The target is MntR, a transcriptional regulator from Bacillota. Its site here is mostly helical, with hydrophobic patches bordered by polar and charged side chains, and the binder is a nanobody.

Target sequence: MTINESVENYLETILILSQKSPIVRSIDIATELNFKKSSVSVAMKNLREKEYITMTNEGYIHLTEAGQKIANMVYEKHTFLSGWLENLGVNDKTAAEDACRIEHVISNESFEAIKKYVNKNTRNINL

Starting nanobody: QVQLVESGGGLVQPGGSLRLSCAASGFTLRTYLMGWFRQDPGKEREFVAALLAGYDVGAYADSVKGRFTISRDNAKNTLYLQMNNPKPEDTAVYYCARKAGYGISYSPEDYGYWGQGTQVTVSS

Here is the predicted structure of the unmutated complex.
Amino acid sequence: MTINESVENYLETILILSQKSPIVRSIDIATELNFKKSSVSVAMKNLREKEYITMTNEGYIHLTEAGQKIANMVYEKHTFLSGWLENLGVNDKTAAEDACRIEHVISNESFEAIKKYVNKNTRNINL
Amino acid sequence: QVQLVESGGGLVQPGGSLRLSCAASGFTLRTYLMGWFRQDPGKEREFVAALLAGYDVGAYADSVKGRFTISRDNAKNTLYLQMNNPKPEDTAVYYCARKAGYGISYSPEDYGYWGQGTQVTVSS
């Protein structure tokens, strides 16, 4: 896992957990990812230094605007790629797994090009 | 063509339960952010619950947390809303909806496809 992939994985996880609970702590992230608390603690320090998250005195984690932007982009890549692969005939389990592999390594330029092409060629709203 | 068809509405007693269904056709439900919304006569649609695309994570309005559960059956391409311990204030027309575009939002304005709704009435 590259440094960028690790950062993206943590930020997406924080985004997803924040949808089910207003409170996200390092332990929630560690439990979700099945990672050691010490590894997550180091990762949270790194994300704070990059200004992708803030932490309250109680240890509550919040995405900054910058962190939210990254997390939203990863979420979009996952959902688009998974859906696209399913439309091409890939079964749902494989599509989700492969989307997860692709979303962290594909450049934004390539992703936007694919998205534009697919939307142009598969939109059903025109009539 | 994208279609959403709600069912399962009706009359329910306070403290009872009711399960709403939303049959989806023309798309794979699991890969989209799906939501339940409700509307009283003369009022705007309000968010009830949403199920994130590609994840088993539900988000809920505060008024229904702990009582309602959103879920889906991928084999049936169907979304559910389990309504436990309903209250009279839960009386409304309930709509199933699909998010337009990408990202996460619970605002009805960001949903592009809607069912025709199913009435839920909680007796007093």

Residues are numbered sequentially along each chain, not by an antibody scheme. The nanobody's CDR2 loop starts against the target's E12, I16, Q19 and Y75, while CDR1 and CDR3 reach the helix spanning E76 to E86. All structures and changes in binding are computed, not measured. Each mutant is compared with the parent sequence, meaning the best design so far.

## Mutant 1

After T to V at position 31, Y to F at position 55 and Y to E at position 106, how well does the nanobody bind? Probably about as well as before, the prediction says, so the parent stays.

The pose changes, however. Binder Y55 hydrogen-bonds to target E12, whereas F55, lacking the hydroxyl, lies against F80, G83, W84 and I125. Binder residue 31 moves from G83 to N72 and Y75, and residue 106 loses its hydrogen bond to Q19. New packing may offset these losses.

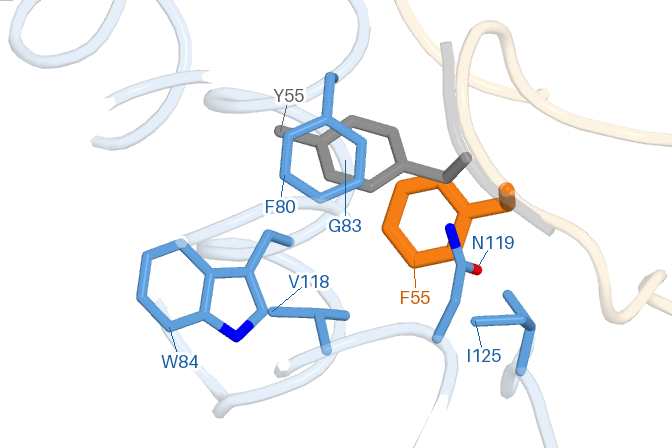
Y to F at position 55 near target F80, G83, W84 and I125, with the old binder laid onto the new pose, the old side chain gray, the new one orange and target residues blue. The close-ups each come from a single predicted structure, whose polar contacts are dashed; the text counts only contacts that most of the models share.

## Mutant 2

Does Y to M at position 113 qualify as an improvement? It doesn't; predicted binding is flat, and the swap is dropped.

Binder Y113 only grazes target I125, and methionine makes no lasting contact, so there seems little to lose here.

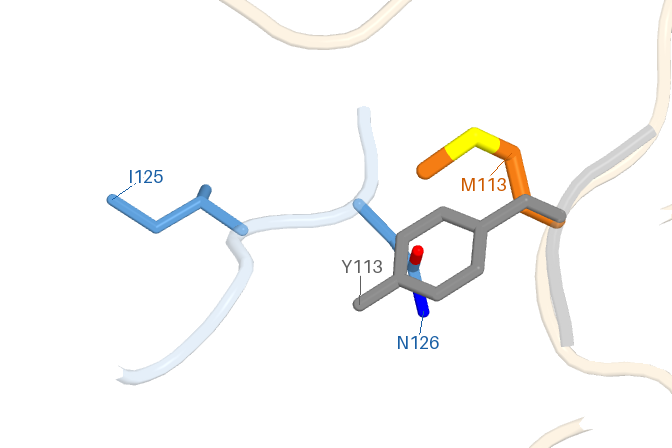
Y to M at position 113, with target I125 and N126.

## Mutant 3

Is binding enhanced by L to N at position 52? No, it is predicted to diminish, and leucine stays.

Binder L52, in CDR2, rests on target I16 and Q19. With asparagine the pose shifts, and the side chain merely brushes T79 and G83. A polar amide is probably a poor substitute against isoleucine's hydrocarbon surface.

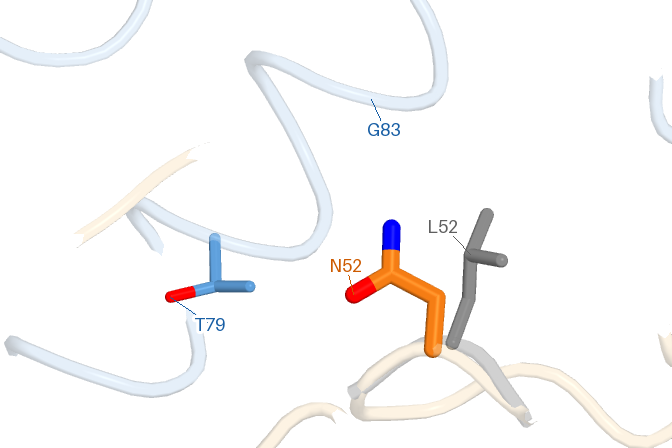
L to N at position 52 with target T79 and G83, the old binder laid onto the new pose.

## Mutant 4

Compared with the parent sequence, does A to D at position 53 improve binding? No, predicted binding declines sharply, and the swap is rejected.

Binder A53 sits against target T79, its backbone hydrogen-bonded to Y75. The mutant cannot be placed reliably. Aspartate may be too large for this spot, and its charge would be costly to bury.

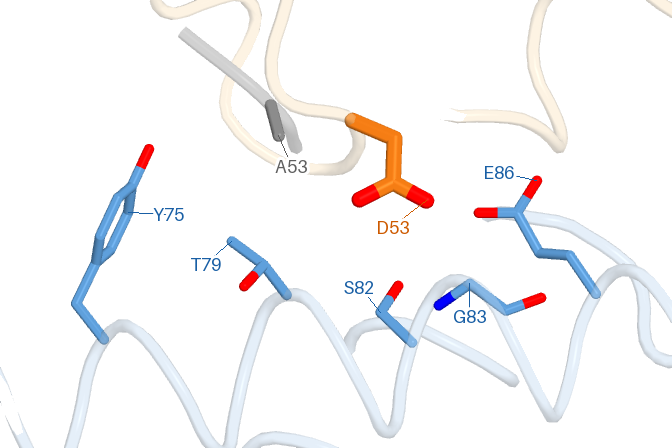
A to D at position 53, with target Y75, T79, S82, G83 and E86.

## Mutant 5

Does L to Q at position 33 show enhanced affinity? Yes, predicted affinity rises, and this becomes the parent sequence.

Both side chains at this CDR1 position only skim target Y75, so the contacts do not explain the gain.

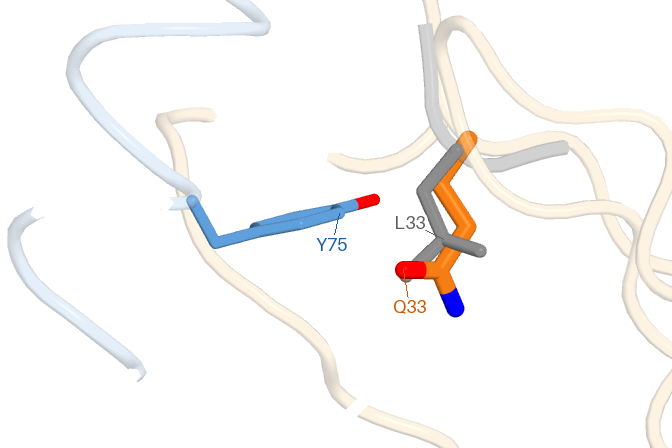
L to Q at position 33, with target Y75.

## Mutant 6

After Y to F at position 106, how well does the nanobody bind? It is expected to bind far less well, so tyrosine stays.

Binder Y106, in CDR3, hydrogen-bonds to target Q19, which phenylalanine hardly reaches. Only a hydroxyl is removed, suggesting that a wholly nonpolar ring suits this spot poorly. Mutant 1 loses the same bond without penalty, though in another pose.

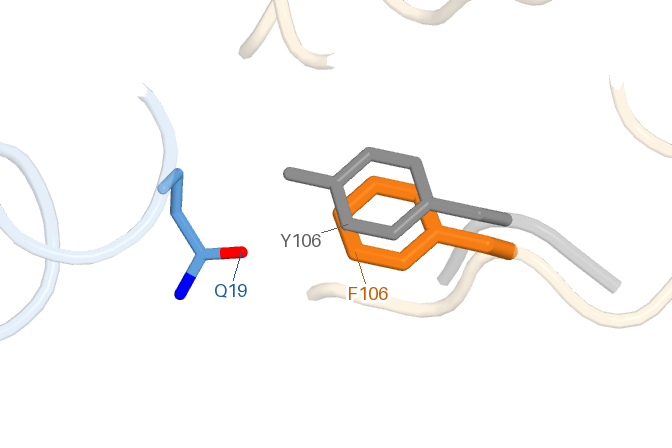
Y to F at position 106, with target Q19.

## Mutant 7

Does L to V at position 52 earn a place in the design? It doesn't; predicted binding falls steeply.

The leucine's contact with target Q19 gives way to a complex with no dependable arrangement. Valine is hydrophobic but shorter and branched near the backbone. Together with the asparagine result, this suggests that leucine's reach and shape matter.

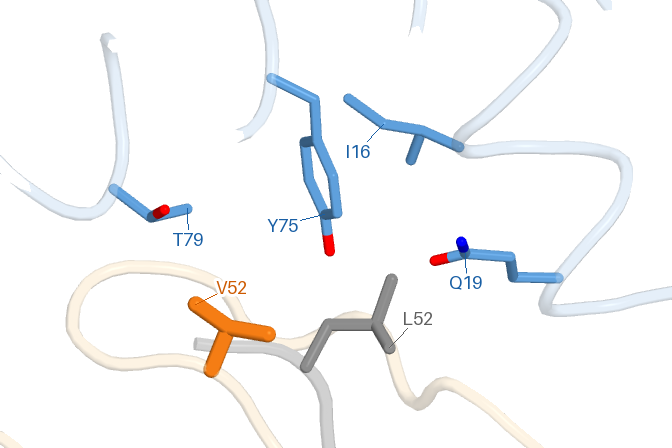
L to V at position 52, with target I16, Q19, Y75 and T79.

## Mutant 8

Is binding enhanced by L to H at position 52, Y to H at position 55 and Y to I at position 102? No, it is greatly diminished in the prediction, and none is kept.

In the parent, L52 meets target Q19, Y55 bonds to E12 while lying against I16, Y75 and H78, and Y102 covers E76, F80 and K115. The mutant has no trustworthy pose. Each swap alters a well-fitted side chain, so none can be singled out.

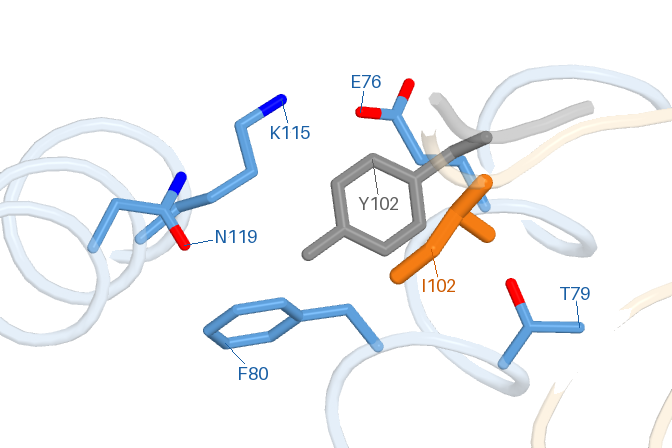
Y to I at position 102 with target E76, T79, F80, K115 and N119, the mutant laid onto the parent's pose.

## Mutant 9

Against the parent sequence, do T to K at position 28 and K to L at position 99 improve binding? Yes, predicted binding improves, and both are carried forward.

Binder T28 makes no lasting contact, but the longer lysine hydrogen-bonds to the backbone of target E86. Residue 99 stays clear of the target in either form. Binder Y102 gains contact with T79, while A53 loses its hold on Y75 and T79. The new bond may help, but the swaps are not tested separately.

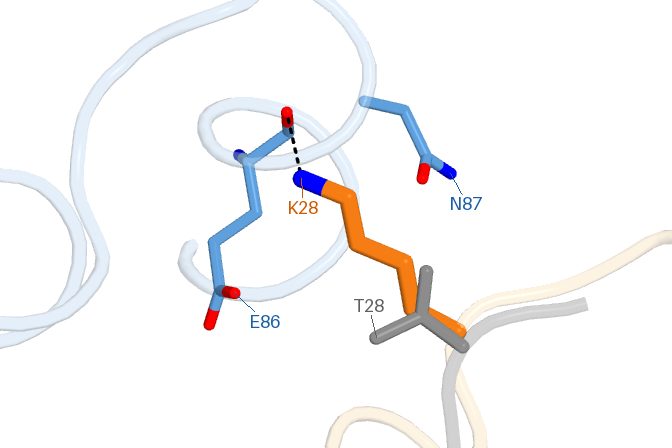
T to K at position 28, with target E86 and N87.

## Mutant 10

Do Y to Q at position 102, G to M at position 103 and Y to Q at position 106 enhance affinity? No, computed affinity is diminished, and the parent stands.

Binder Q102 keeps target E76, T79 and F80 but loses the tyrosine's contact with K115 and hydrogen bond to N119. Q106 lets go of Q19, and residue 103 still only brushes Y75. Although K28 now rests against E86, the two smaller side chains plausibly give up too much.

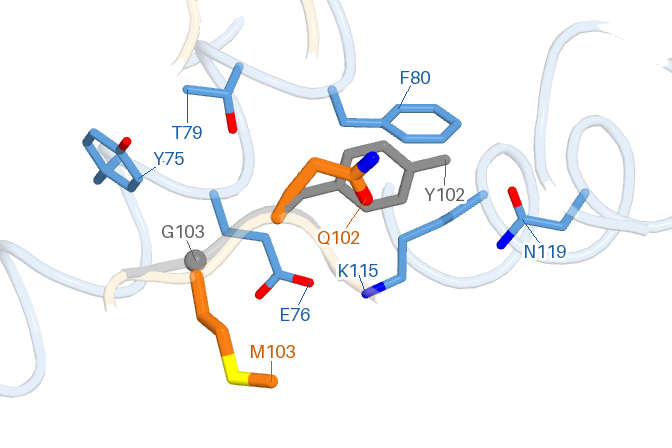
Y to Q at position 102 and G to M at position 103, with target Y75, E76, T79, F80, K115 and N119.

## Mutant 11

After T to S at position 31 and Y to T at position 106, how well does the nanobody bind? Less well, by prediction, so both are discarded.

Binder T31 fits against target G83, where the absent side chain leaves room for a neighbor. Serine lacks threonine's methyl and makes only glancing contacts. T106 no longer reaches Q19, and K28 loses its bond to E86. Any of these losses could contribute.

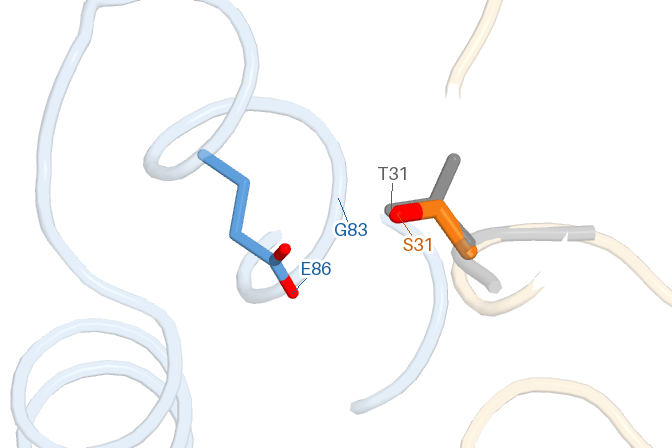
T to S at position 31, with target G83 and E86.

## Mutant 12

Do G to H at position 54, G to N at position 103 and Y to R at position 106 qualify as an improvement? They do; predicted binding goes up, giving a new parent sequence.

Where glycine makes no lasting contact, binder H54 lies against target T79 and S82 and hydrogen-bonds to the T79 backbone. Binder A59 also gains contact with Q19. N103 only skims Y75, and R106 gives up the hydrogen bond to Q19, so that bond is not indispensable. Histidine is a plausible contributor, but its effect is not isolated.

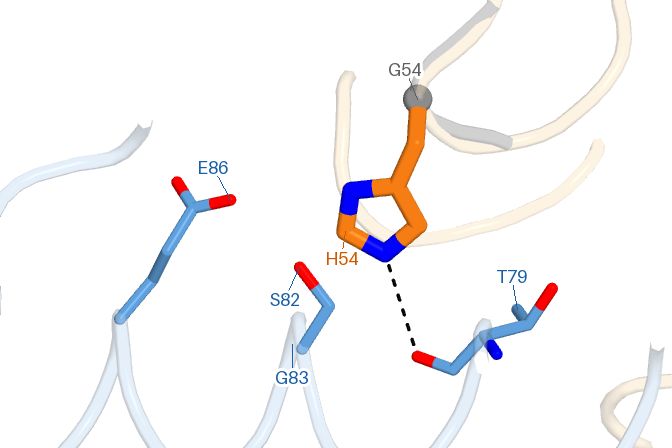
G to H at position 54, with target T79, S82, G83 and E86.

## Mutant 13

Is binding enhanced by V to S at position 57 and N to V at position 103? No, modelled binding is diminished, and neither is kept.

Binder V57 leans on target K20, whose long side chain offers a hydrocarbon surface, while serine scarcely meets K20 or I16. V103 gains contact with E76, and A53 and the Y102 backbone gain contacts with T79. The loss at 57 may outweigh these, though valine at 103 could also be responsible.

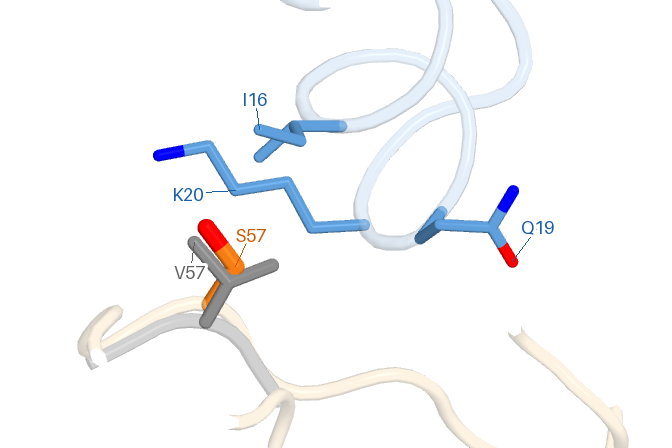
V to S at position 57, with target I16, Q19 and K20.

## Mutant 14

Compared with the parent sequence, do Y to R at position 102 and I to T at position 104 improve binding? No, predicted binding declines greatly, and the parent remains.

Binder Y102 stretches from target E76 to N119, and I104 nestles against L15, Q19 and Y75. No reliable pose emerges without them. Arginine brings positive charge near K115 and threonine offers less hydrophobic surface, and either could unsettle CDR3.

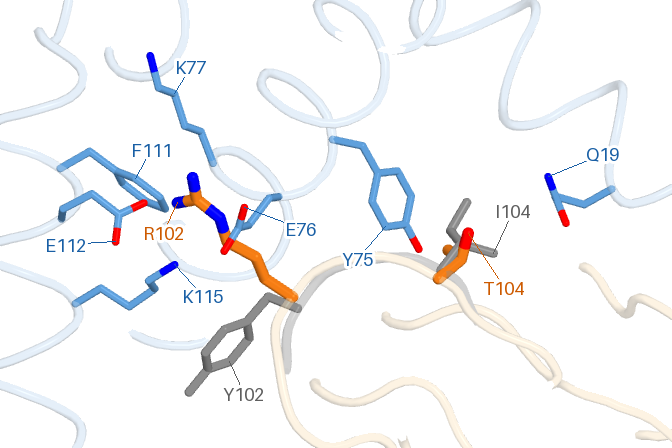
Y to R at position 102 and I to T at position 104 with target Q19, Y75, E76 and K115, the mutant laid onto the parent's pose.

## Mutant 15

Does N to G at position 103 show enhanced affinity? No, predicted affinity is comparable, and asparagine stays.

Either residue only grazes target Y75. This reversal suggests that mutant 12 owes its gain to position 54, position 106 or both.

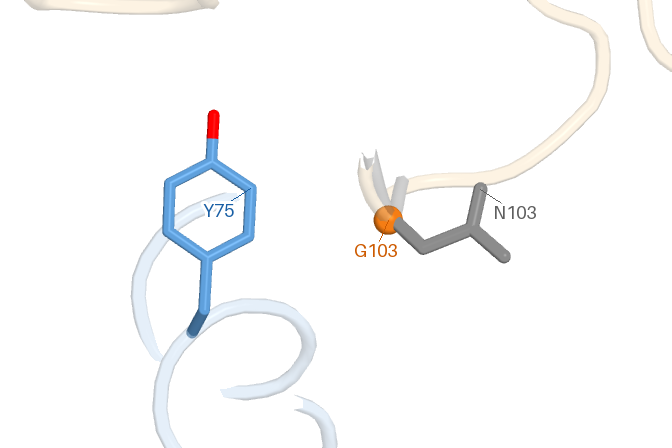
N to G at position 103, with target Y75.

## What the target wants

The best design is mutant 12, which has a confident modelled interface and is predicted to bind far better than the start. It carries K28, Q33, H54, L99, N103 and R106.

Final nanobody: QVQLVESGGGLVQPGGSLRLSCAASGFKLRTYQMGWFRQDPGKEREFVAALLAHYDVGAYADSVKGRFTISRDNAKNTLYLQMNNPKPEDTAVYYCARLAGYNISRSPEDYGYWGQGTQVTVSS

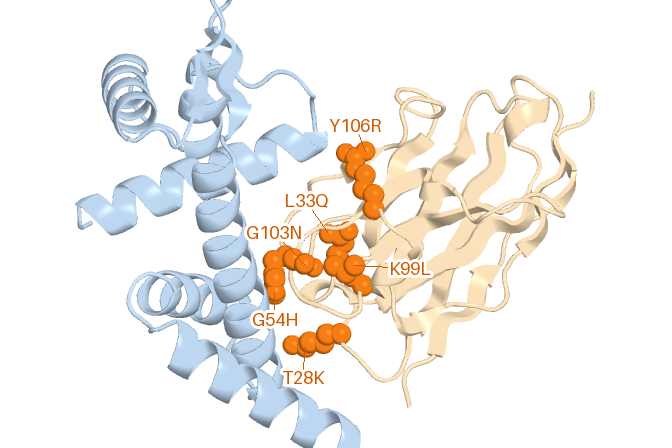
The final complex, with the target pale blue, the binder pale orange and side chains that differ from the start as orange spheres.

The predictions favor hydrophobic side chains against the target's L15, I16, Q19, K20 and Y75, supplied by binder L52, V57 and I104. They favor tyrosines at 55 and 102, whose rings cover broad surfaces while hydrogen-bonding to target E12 and N119. Along the target's T79 to E86 stretch, binder H54 bonds to the backbone, T31 fits over G83, and R30 forms a salt bridge with E86. Apart from L52, these preferences rest on modelled contacts and combined swaps.

Glutamine is favored over leucine at binder position 33, for no evident reason, while 103 and 113 tolerate some change. The predictions argue against shortening L52 or making it polar, placing aspartate at 53 or phenylalanine at 106, and replacing several well-packed side chains at once.